User: My target is an HD/PDEase domain-containing protein from Alphaproteobacteria: MDNAVLIELRNYVHQIHRGQTRRGGEPYFDHLIEVEELCRQLLERNQFGLQGEDNRFDILATALLHDSIEDTATDYEDVLRVANRQVADWVGLLSEDKRKPKSIRRLEYLDVLGSACFVVQTIKLADIYSNVSGINFREENNWIIEFLEQSEQVLENLHSVKNLDLFAQSQEAITGVKSQLMT
My starting minibinder: MSLEELMEKYLKAFREGREEEYLKIREQIIKFYDENKIKEVDVIVVFPGPPSGMFASDEEDELYSVLNIAYKAFKYIGKIEFLEELLKKFFSQ

Modelled complex:
Amino acid sequence: MDNAVLIELRNYVHQIHRGQTRRGGEPYFDHLIEVEELCRQLLERNQFGLQGEDNRFDILATALLHDSIEDTATDYEDVLRVANRQVADWVGLLSEDKRKPKSIRRLEYLDVLGSACFVVQTIKLADIYSNVSGINFREENNWIIEFLEQSEQVLENLHSVKNLDLFAQSQEAITGVKSQLMT
Amino acid sequence: MSLEELMEKYLKAFREGREEEYLKIREQIIKFYDENKIKEVDVIVVFPGPPSGMFASDEEDELYSVLNIAYKAFKYIGKIEFLEELLKKFFSQ
Repeated sequence: MDNAVLIELRNYVHQIHRGQTRRGGEPYFDHLIEVEELCRQLLERNQFGLQGEDNRFDILATALLHDSIEDTATDYEDVLRVANRQVADWVGLLSEDKRKPKSIRRLEYLDVLGSACFVVQTIKLADIYSNVSGINFREENNWIIEFLEQSEQVLENLHSVKNLDLFAQSQEAITGVKSQLMT
Repeated sequence: MSLEELMEKYLKAFREGREEEYLKIREQIIKFYDENKIKEVDVIVVFPGPPSGMFASDEEDELYSVLNIAYKAFKYIGKIEFLEELLKKFFSQ
């Protein structure tokens, strides 16, 4: 069930990501809505468990906002204002720290994700699935291979979600893309 | 040195390929951002993002990482318009 605040958050992320596209040219907003919908389906199937029931709004808000700090001028304090502290903290855990050199921030991000709670890891899992499912084969093969290798590295570090159906589905999606590239 | 001056010098050094210089300036921009990020601001700012996606060259990643920090820093001091004009000039060259 969406409430007035969740509707406002969708409008907010639509605004701050305006003009951003996926590599296939589609609006980046479509990815955010897809991650929210995946998390909603996981909630309906009780895949977040009791933490899902207690944190339904925060899970959906985090799905919508998960790239806001990393990819826009939105910062922690803005997320705190438009949502709440738990959402801001979870978005922070899902965000690479752009203040750091690329190699260092990638390693720290993997470590942060691997130490994150089940809920945060499950949201990241939905993010990976959306990204892999959205791969446009008109893109350069080297880019796609590099992206899949990074996605596999993240999946390997999501230690608490390996029994979820979506984890196996994400692995299958990656394998499927790799198979198509070899033909 | 003001954020405006730092950003002008960063972009000039970046365009001219003076890596040691622009990496030093990025650290000063980051320090400015860290010192000002607690300020409460109720303004929506549209960051244009990378032109071709997130896994750009190392040079593109450097530029857009600094731009991400710069947009936030200029938001916090209420000077987004200055940054927007500076970037229009930079990208038009």
Where do they meet?

Model: The site centres on target loops bearing Gln20, Glu70 to Asp75, and Lys98 to Pro101, flanked by helices. The binder presents its second and third helices and the loop between them. All structures and outcomes here are computed, not measured.

User: Would ordering p.Ile69Lys give me a better binder?

Model: No, it is predicted to be far worse. Binder Ile69, in the third helix, packs against target Lys98 and Arg99. Lysine yields no reliable complex, plausibly through charge repulsion.

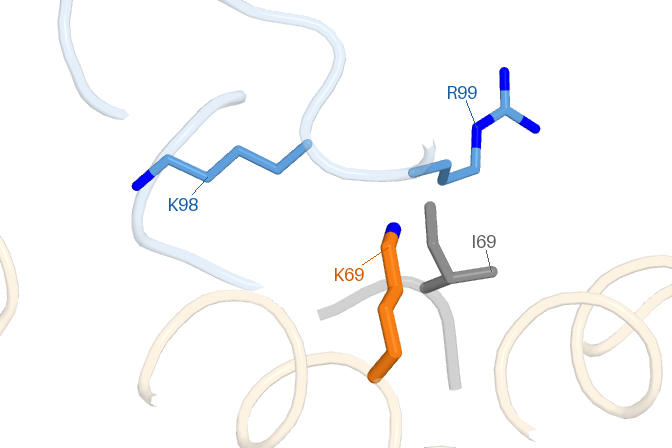
Replacement p.Ile69Lys beside target Lys98 and Arg99, with the old side chain gray, the new orange and target residues blue. Only one of the repeated predictions is pictured each time, with dashes for its possible hydrogen bonds; only those that persist from model to model count as bonds in the text.

User: My colleague thinks p.Val45Asp weakens binding. Is that true?

Model: Yes, greatly, in the prediction. The binder's loop residue Val45 rests on target Ala73, a nonpolar contact that probably suits aspartate poorly. That contact goes, the binder shifts, and its Phe47 loses a backbone hydrogen bond to target Gln20.

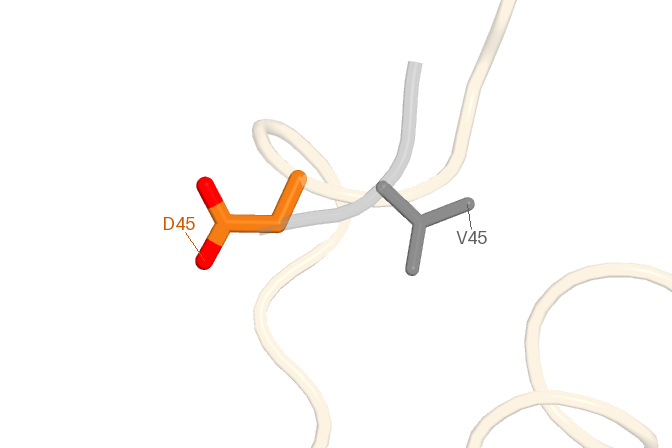
Replacement p.Val45Asp, with the old binder overlaid on the new pose.

User: With p.Ile44Ala, would binding get stronger?

Model: No, it is expected to weaken. Binder Ile44, in the same loop, packs against target Tyr12. Alanine seems too short, only grazing target Ile16.

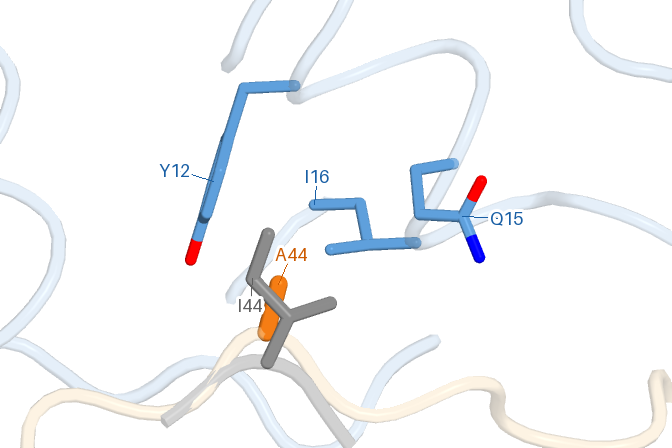
Replacement p.Ile44Ala near target Tyr12, Gln15 and Ile16.

User: Would p.Lys75Asn be a better order?

Model: No, it is modelled as far worse. Binder Lys75, in the third helix, hydrogen-bonds to target Ala73's backbone and forms a salt bridge with target Asp78. Shorter, neutral asparagine loses these bonds.

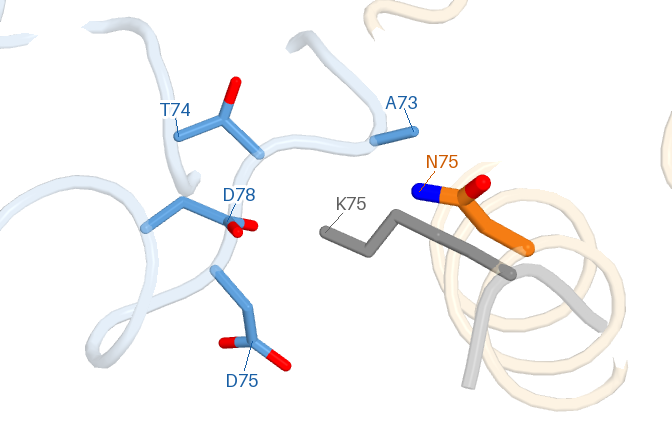
Replacement p.Lys75Asn near target Ala73 and Asp78.

User: Is my colleague right that p.Arg26Asn/p.Ile30Val/p.Asp34Glu binds more poorly?

Model: Yes, far more poorly, by prediction. These second-helix binder residues hold target Arg99: Arg26 by a hydrogen bond to its backbone, Ile30 by packing, Asp34 by a salt bridge. The variant has no dependable placement, and this round cannot single out a cause.

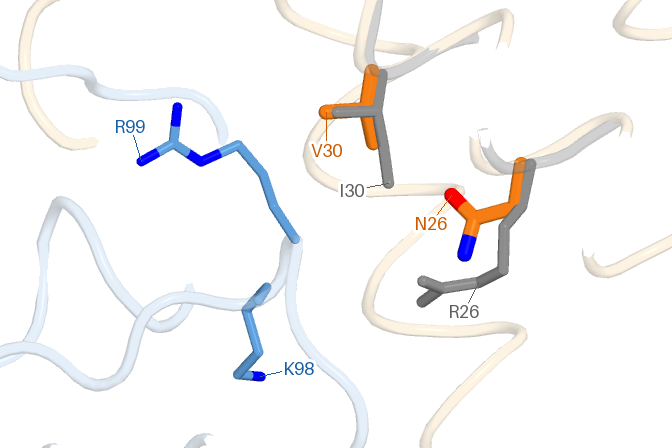
Replacements p.Arg26Asn/p.Ile30Val, overlaid on the earlier pose near target Lys98 and Arg99.

User: Would p.Ile30Val/p.Tyr33Phe/p.Asp42Tyr strengthen binding?

Model: No, predicted binding falls sharply, with no trustworthy pose. Binder Tyr33 loses the hydroxyl that bonds to target Asp75, and loop residue Asp42 loses the charge that pairs with target Arg81. Either might matter.

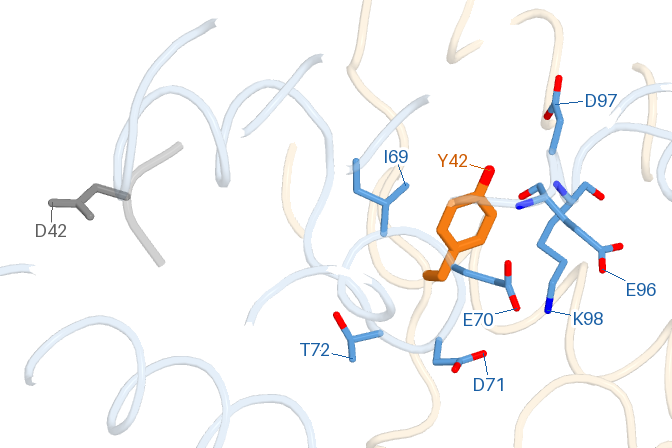
Replacement p.Asp42Tyr, overlaid on the earlier pose, with target Glu70, Asp71 and Lys98.

User: Would ordering p.Arg26Met/p.Val46Ile/p.Lys72Arg improve my binder?

Model: No, it is computed to be far worse, without a convincing complex. Methionine cannot reproduce binder Arg26's hydrogen bond. Binder Val46 only brushes target Gln15 and Arg18, while binder Lys72 bonds to target Ile69's backbone. Their effects cannot be separated.

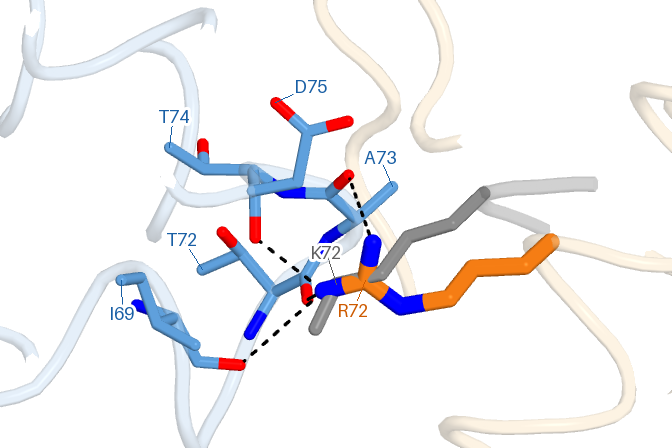
Replacement p.Lys72Arg near target Ile69, Ala73 and Asp75.

User: My colleague expects poorer binding from p.Asn68Asp. Do you?

Model: Yes, the prediction is much poorer. Binder Asn68, in the third helix, hydrogen-bonds to the backbone of target Glu70 and Thr72. Aspartate gives no reliable pose, perhaps because it brings negative charge to an acidic loop.

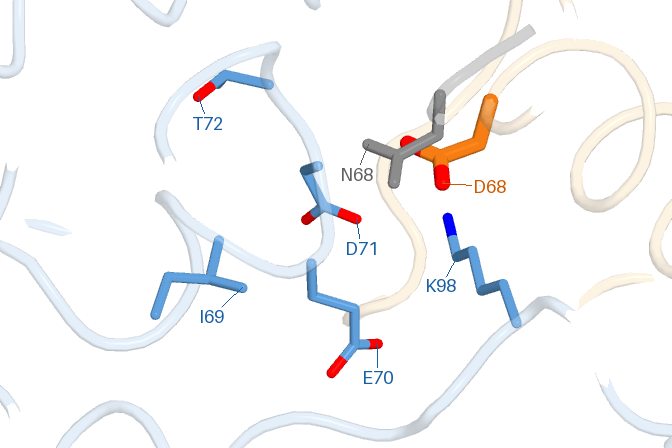
Replacement p.Asn68Asp near target Glu70, Asp71 and Thr72.

User: If the binder carried p.Lys37Asn/p.Ile44Gln/p.Lys72Thr, would it bind more tightly?

Model: No, modelled binding is far weaker, and the placement uncertain. Removing binder Lys37's charge near target Arg99 might help, but a polar residue 44 and a shorter residue 72 could sacrifice packing and hydrogen bonding. The starting sequence remains the best design so far.

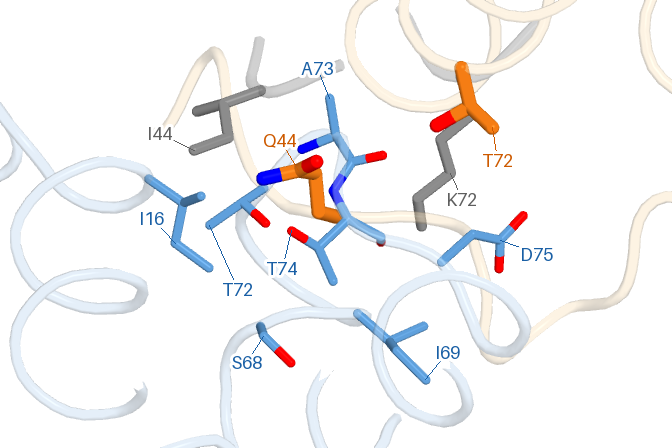
Replacements p.Ile44Gln/p.Lys72Thr, overlaid on the earlier pose near target Ile16, Ile69 and Asp75.

User: Would ordering p.Ile30Val alone give a better binder?

Model: Yes, a far better one by prediction, and it carries forward. The smaller valine still packs on target Arg99 and may let the binder settle closer. Binder Arg26 gains a hydrogen bond to target Lys98's backbone, and binder Gly49 takes over from Phe47 in bonding to target Gln20. The earlier combinations containing it probably suffer from their other replacements.

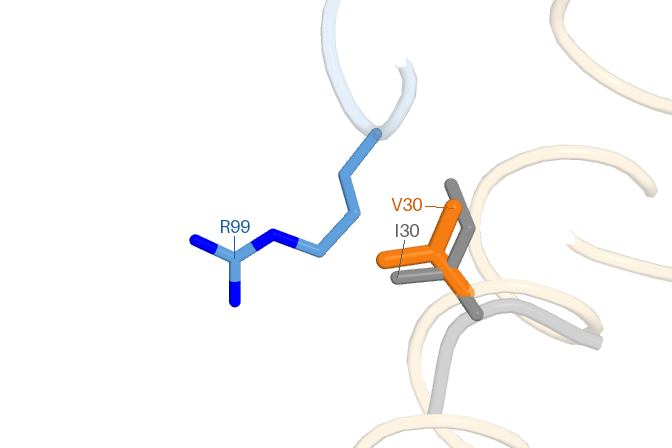
Replacement p.Ile30Val against target Arg99.

User: Does p.Arg26Lys/p.Asp34Glu/p.Pro51Leu bind more poorly than that, as my colleague thinks?

Model: Yes, according to the prediction. Binder Glu34 keeps the salt bridge to target Arg99, but Lys26 loses the bond to its backbone. In the binder's loop, Leu51 merely skims target Thr21 and Tyr28, whereas proline packs on Gln20 and Tyr28. Any of these could contribute.

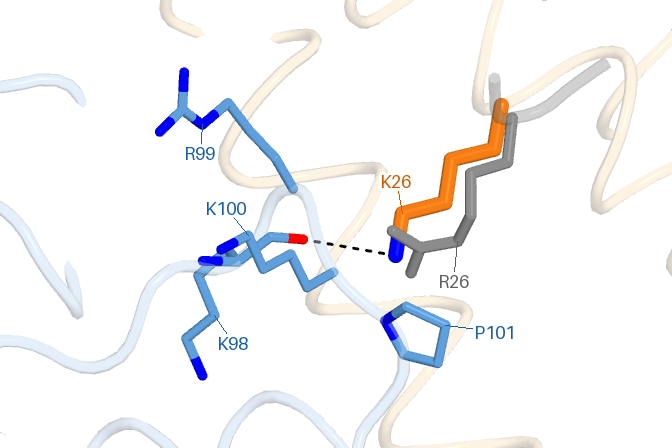
Replacement p.Arg26Lys near target Lys98 and Arg99.

User: Would p.Phe32Lys/p.Asp42Asn/p.Asn68Leu make binding stronger?

Model: Yes, it is predicted to, making this the best design so far. Binder Leu68 trades backbone hydrogen bonds for packing on target Asp71 and Thr72, still touching Lys98. Binder Asn42 hydrogen-bonds to target Arg81, which aspartate by now hardly reaches. Binder residue 32 has no lasting target contact either way. No replacement earns the credit alone.

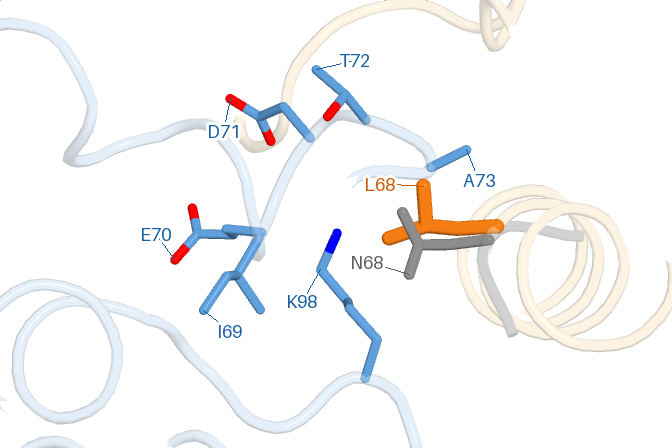
Replacement p.Asn68Leu near target Asp71, Thr72 and Lys98.

User: Would ordering p.Ile44Trp/p.Pro51Arg/p.Lys72Arg improve on that?

Model: No, it is expected to be worse. Binder Trp44 keeps isoleucine's partners, target Tyr12 and Gln15. Binder Arg51 bonds to target Thr21's backbone but leaves Gln20. Binder Arg72 adds a bond to target Thr72's backbone but loses lysine's salt bridge with Asp75. The losses may outweigh the gains.

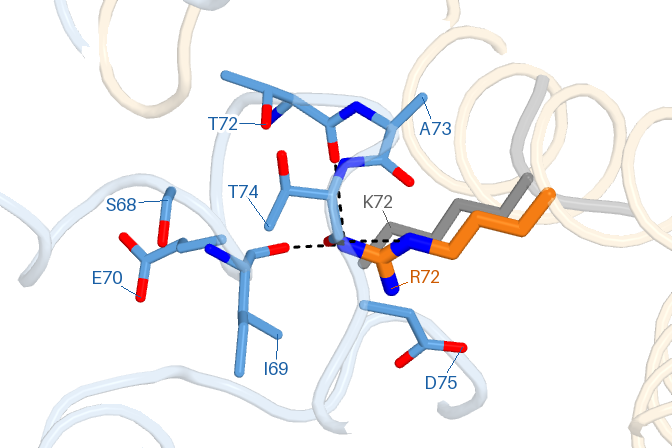
Replacement p.Lys72Arg near target Thr72, Thr74 and Asp75.

User: My colleague suspects p.Ile69Glu binds more poorly. Is that so?

Model: Yes, in the model. Glutamate still packs on target Lys98 and Arg99 but forms no salt bridge, and binder Lys72 loses its own with target Asp75. Since lysine also fares badly, this position seems to prefer a nonpolar side chain.

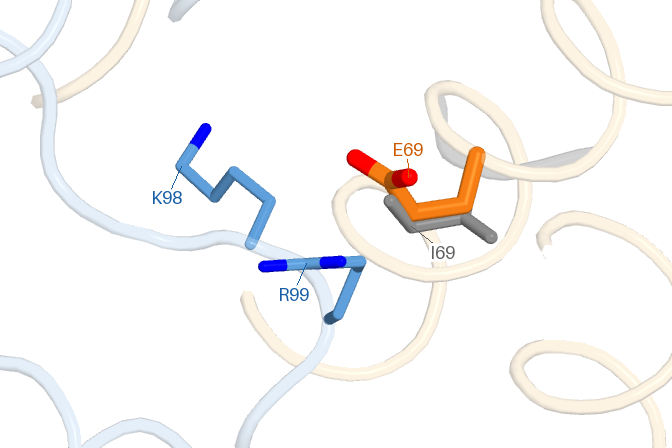
Replacement p.Ile69Glu beside target Lys98 and Arg99.

User: With p.Ser65Lys, would binding strengthen?

Model: No, it is predicted to weaken greatly. Binder Ser65, in the third helix, touches target Lys98. Lysine adds a salt bridge to target Asp71 and a bond to Glu70's backbone, so the contacts explain little. Crowding a positive charge against target Lys98 and Arg105 may be the cost.

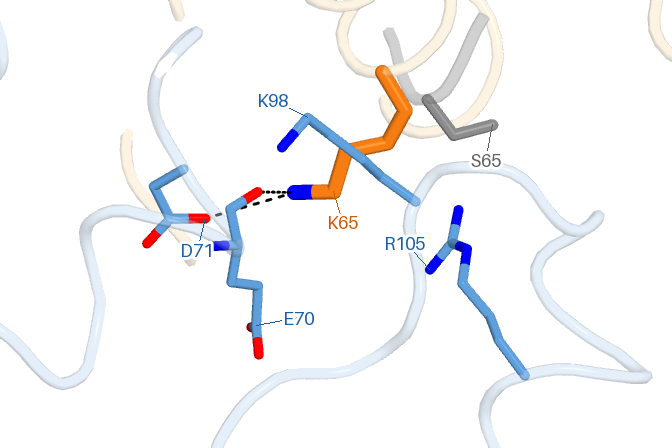
Replacement p.Ser65Lys among target Glu70, Asp71, Lys98 and Arg105.

User: Would p.Leu68Phe be a better order?

Model: No, it is computed to be worse. Phenylalanine keeps leucine's packing on target Asp71 and Lys98 but loses Thr72, and binder Ser52 loses its hydrogen bond to target Lys98. The ring may be too bulky.

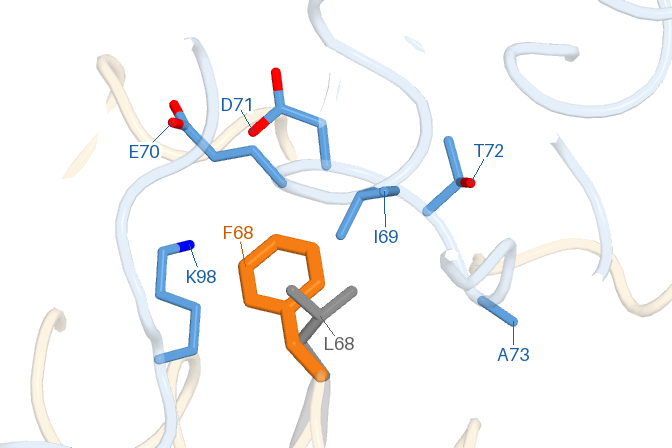
Replacement p.Leu68Phe near target Asp71, Thr72 and Lys98.

User: Which design comes out best?

Model: The one carrying p.Ile30Val/p.Phe32Lys/p.Asp42Asn/p.Asn68Leu, predicted to bind far better than the start, with a confidently modelled interface.
Its sequence: MSLEELMEKYLKAFREGREEEYLKIREQIVKKYDENKIKEVNVIVVFPGPPSGMFASDEEDELYSVLLIAYKAFKYIGKIEFLEELLKKFFSQ

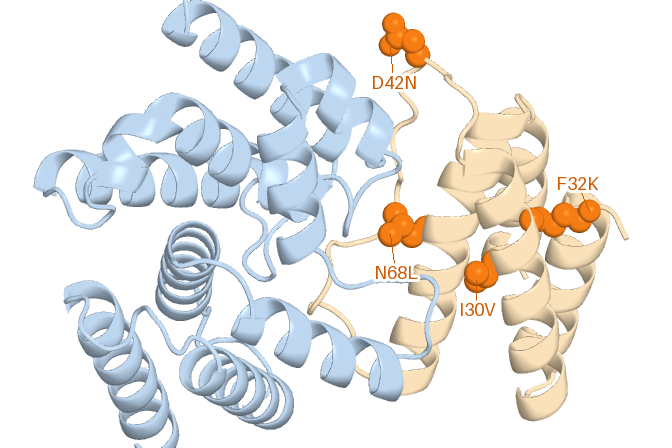
The final complex, target pale blue and binder pale orange, with changed side chains as orange spheres.

User: What does this target want from a binder?

Model: The predictions favor nonpolar packing of the proper size: binder Val30 and Ile69 against target Arg99, Ile44 against target Tyr12, Val45 against target Ala73, and leucine over phenylalanine at binder position 68. They also favor a small Ser65, and Lys75 reaching target Asp78.

Binder Arg26, Tyr33, Asp34, Asn42, Pro51 and Lys72 supply further bonds and packing, though they change only in combinations, so their individual worth is less certain.

The predictions argue against charge at binder positions 45 and 69, aspartate at 68, lysine at 65, alanine at 44 and asparagine at 75.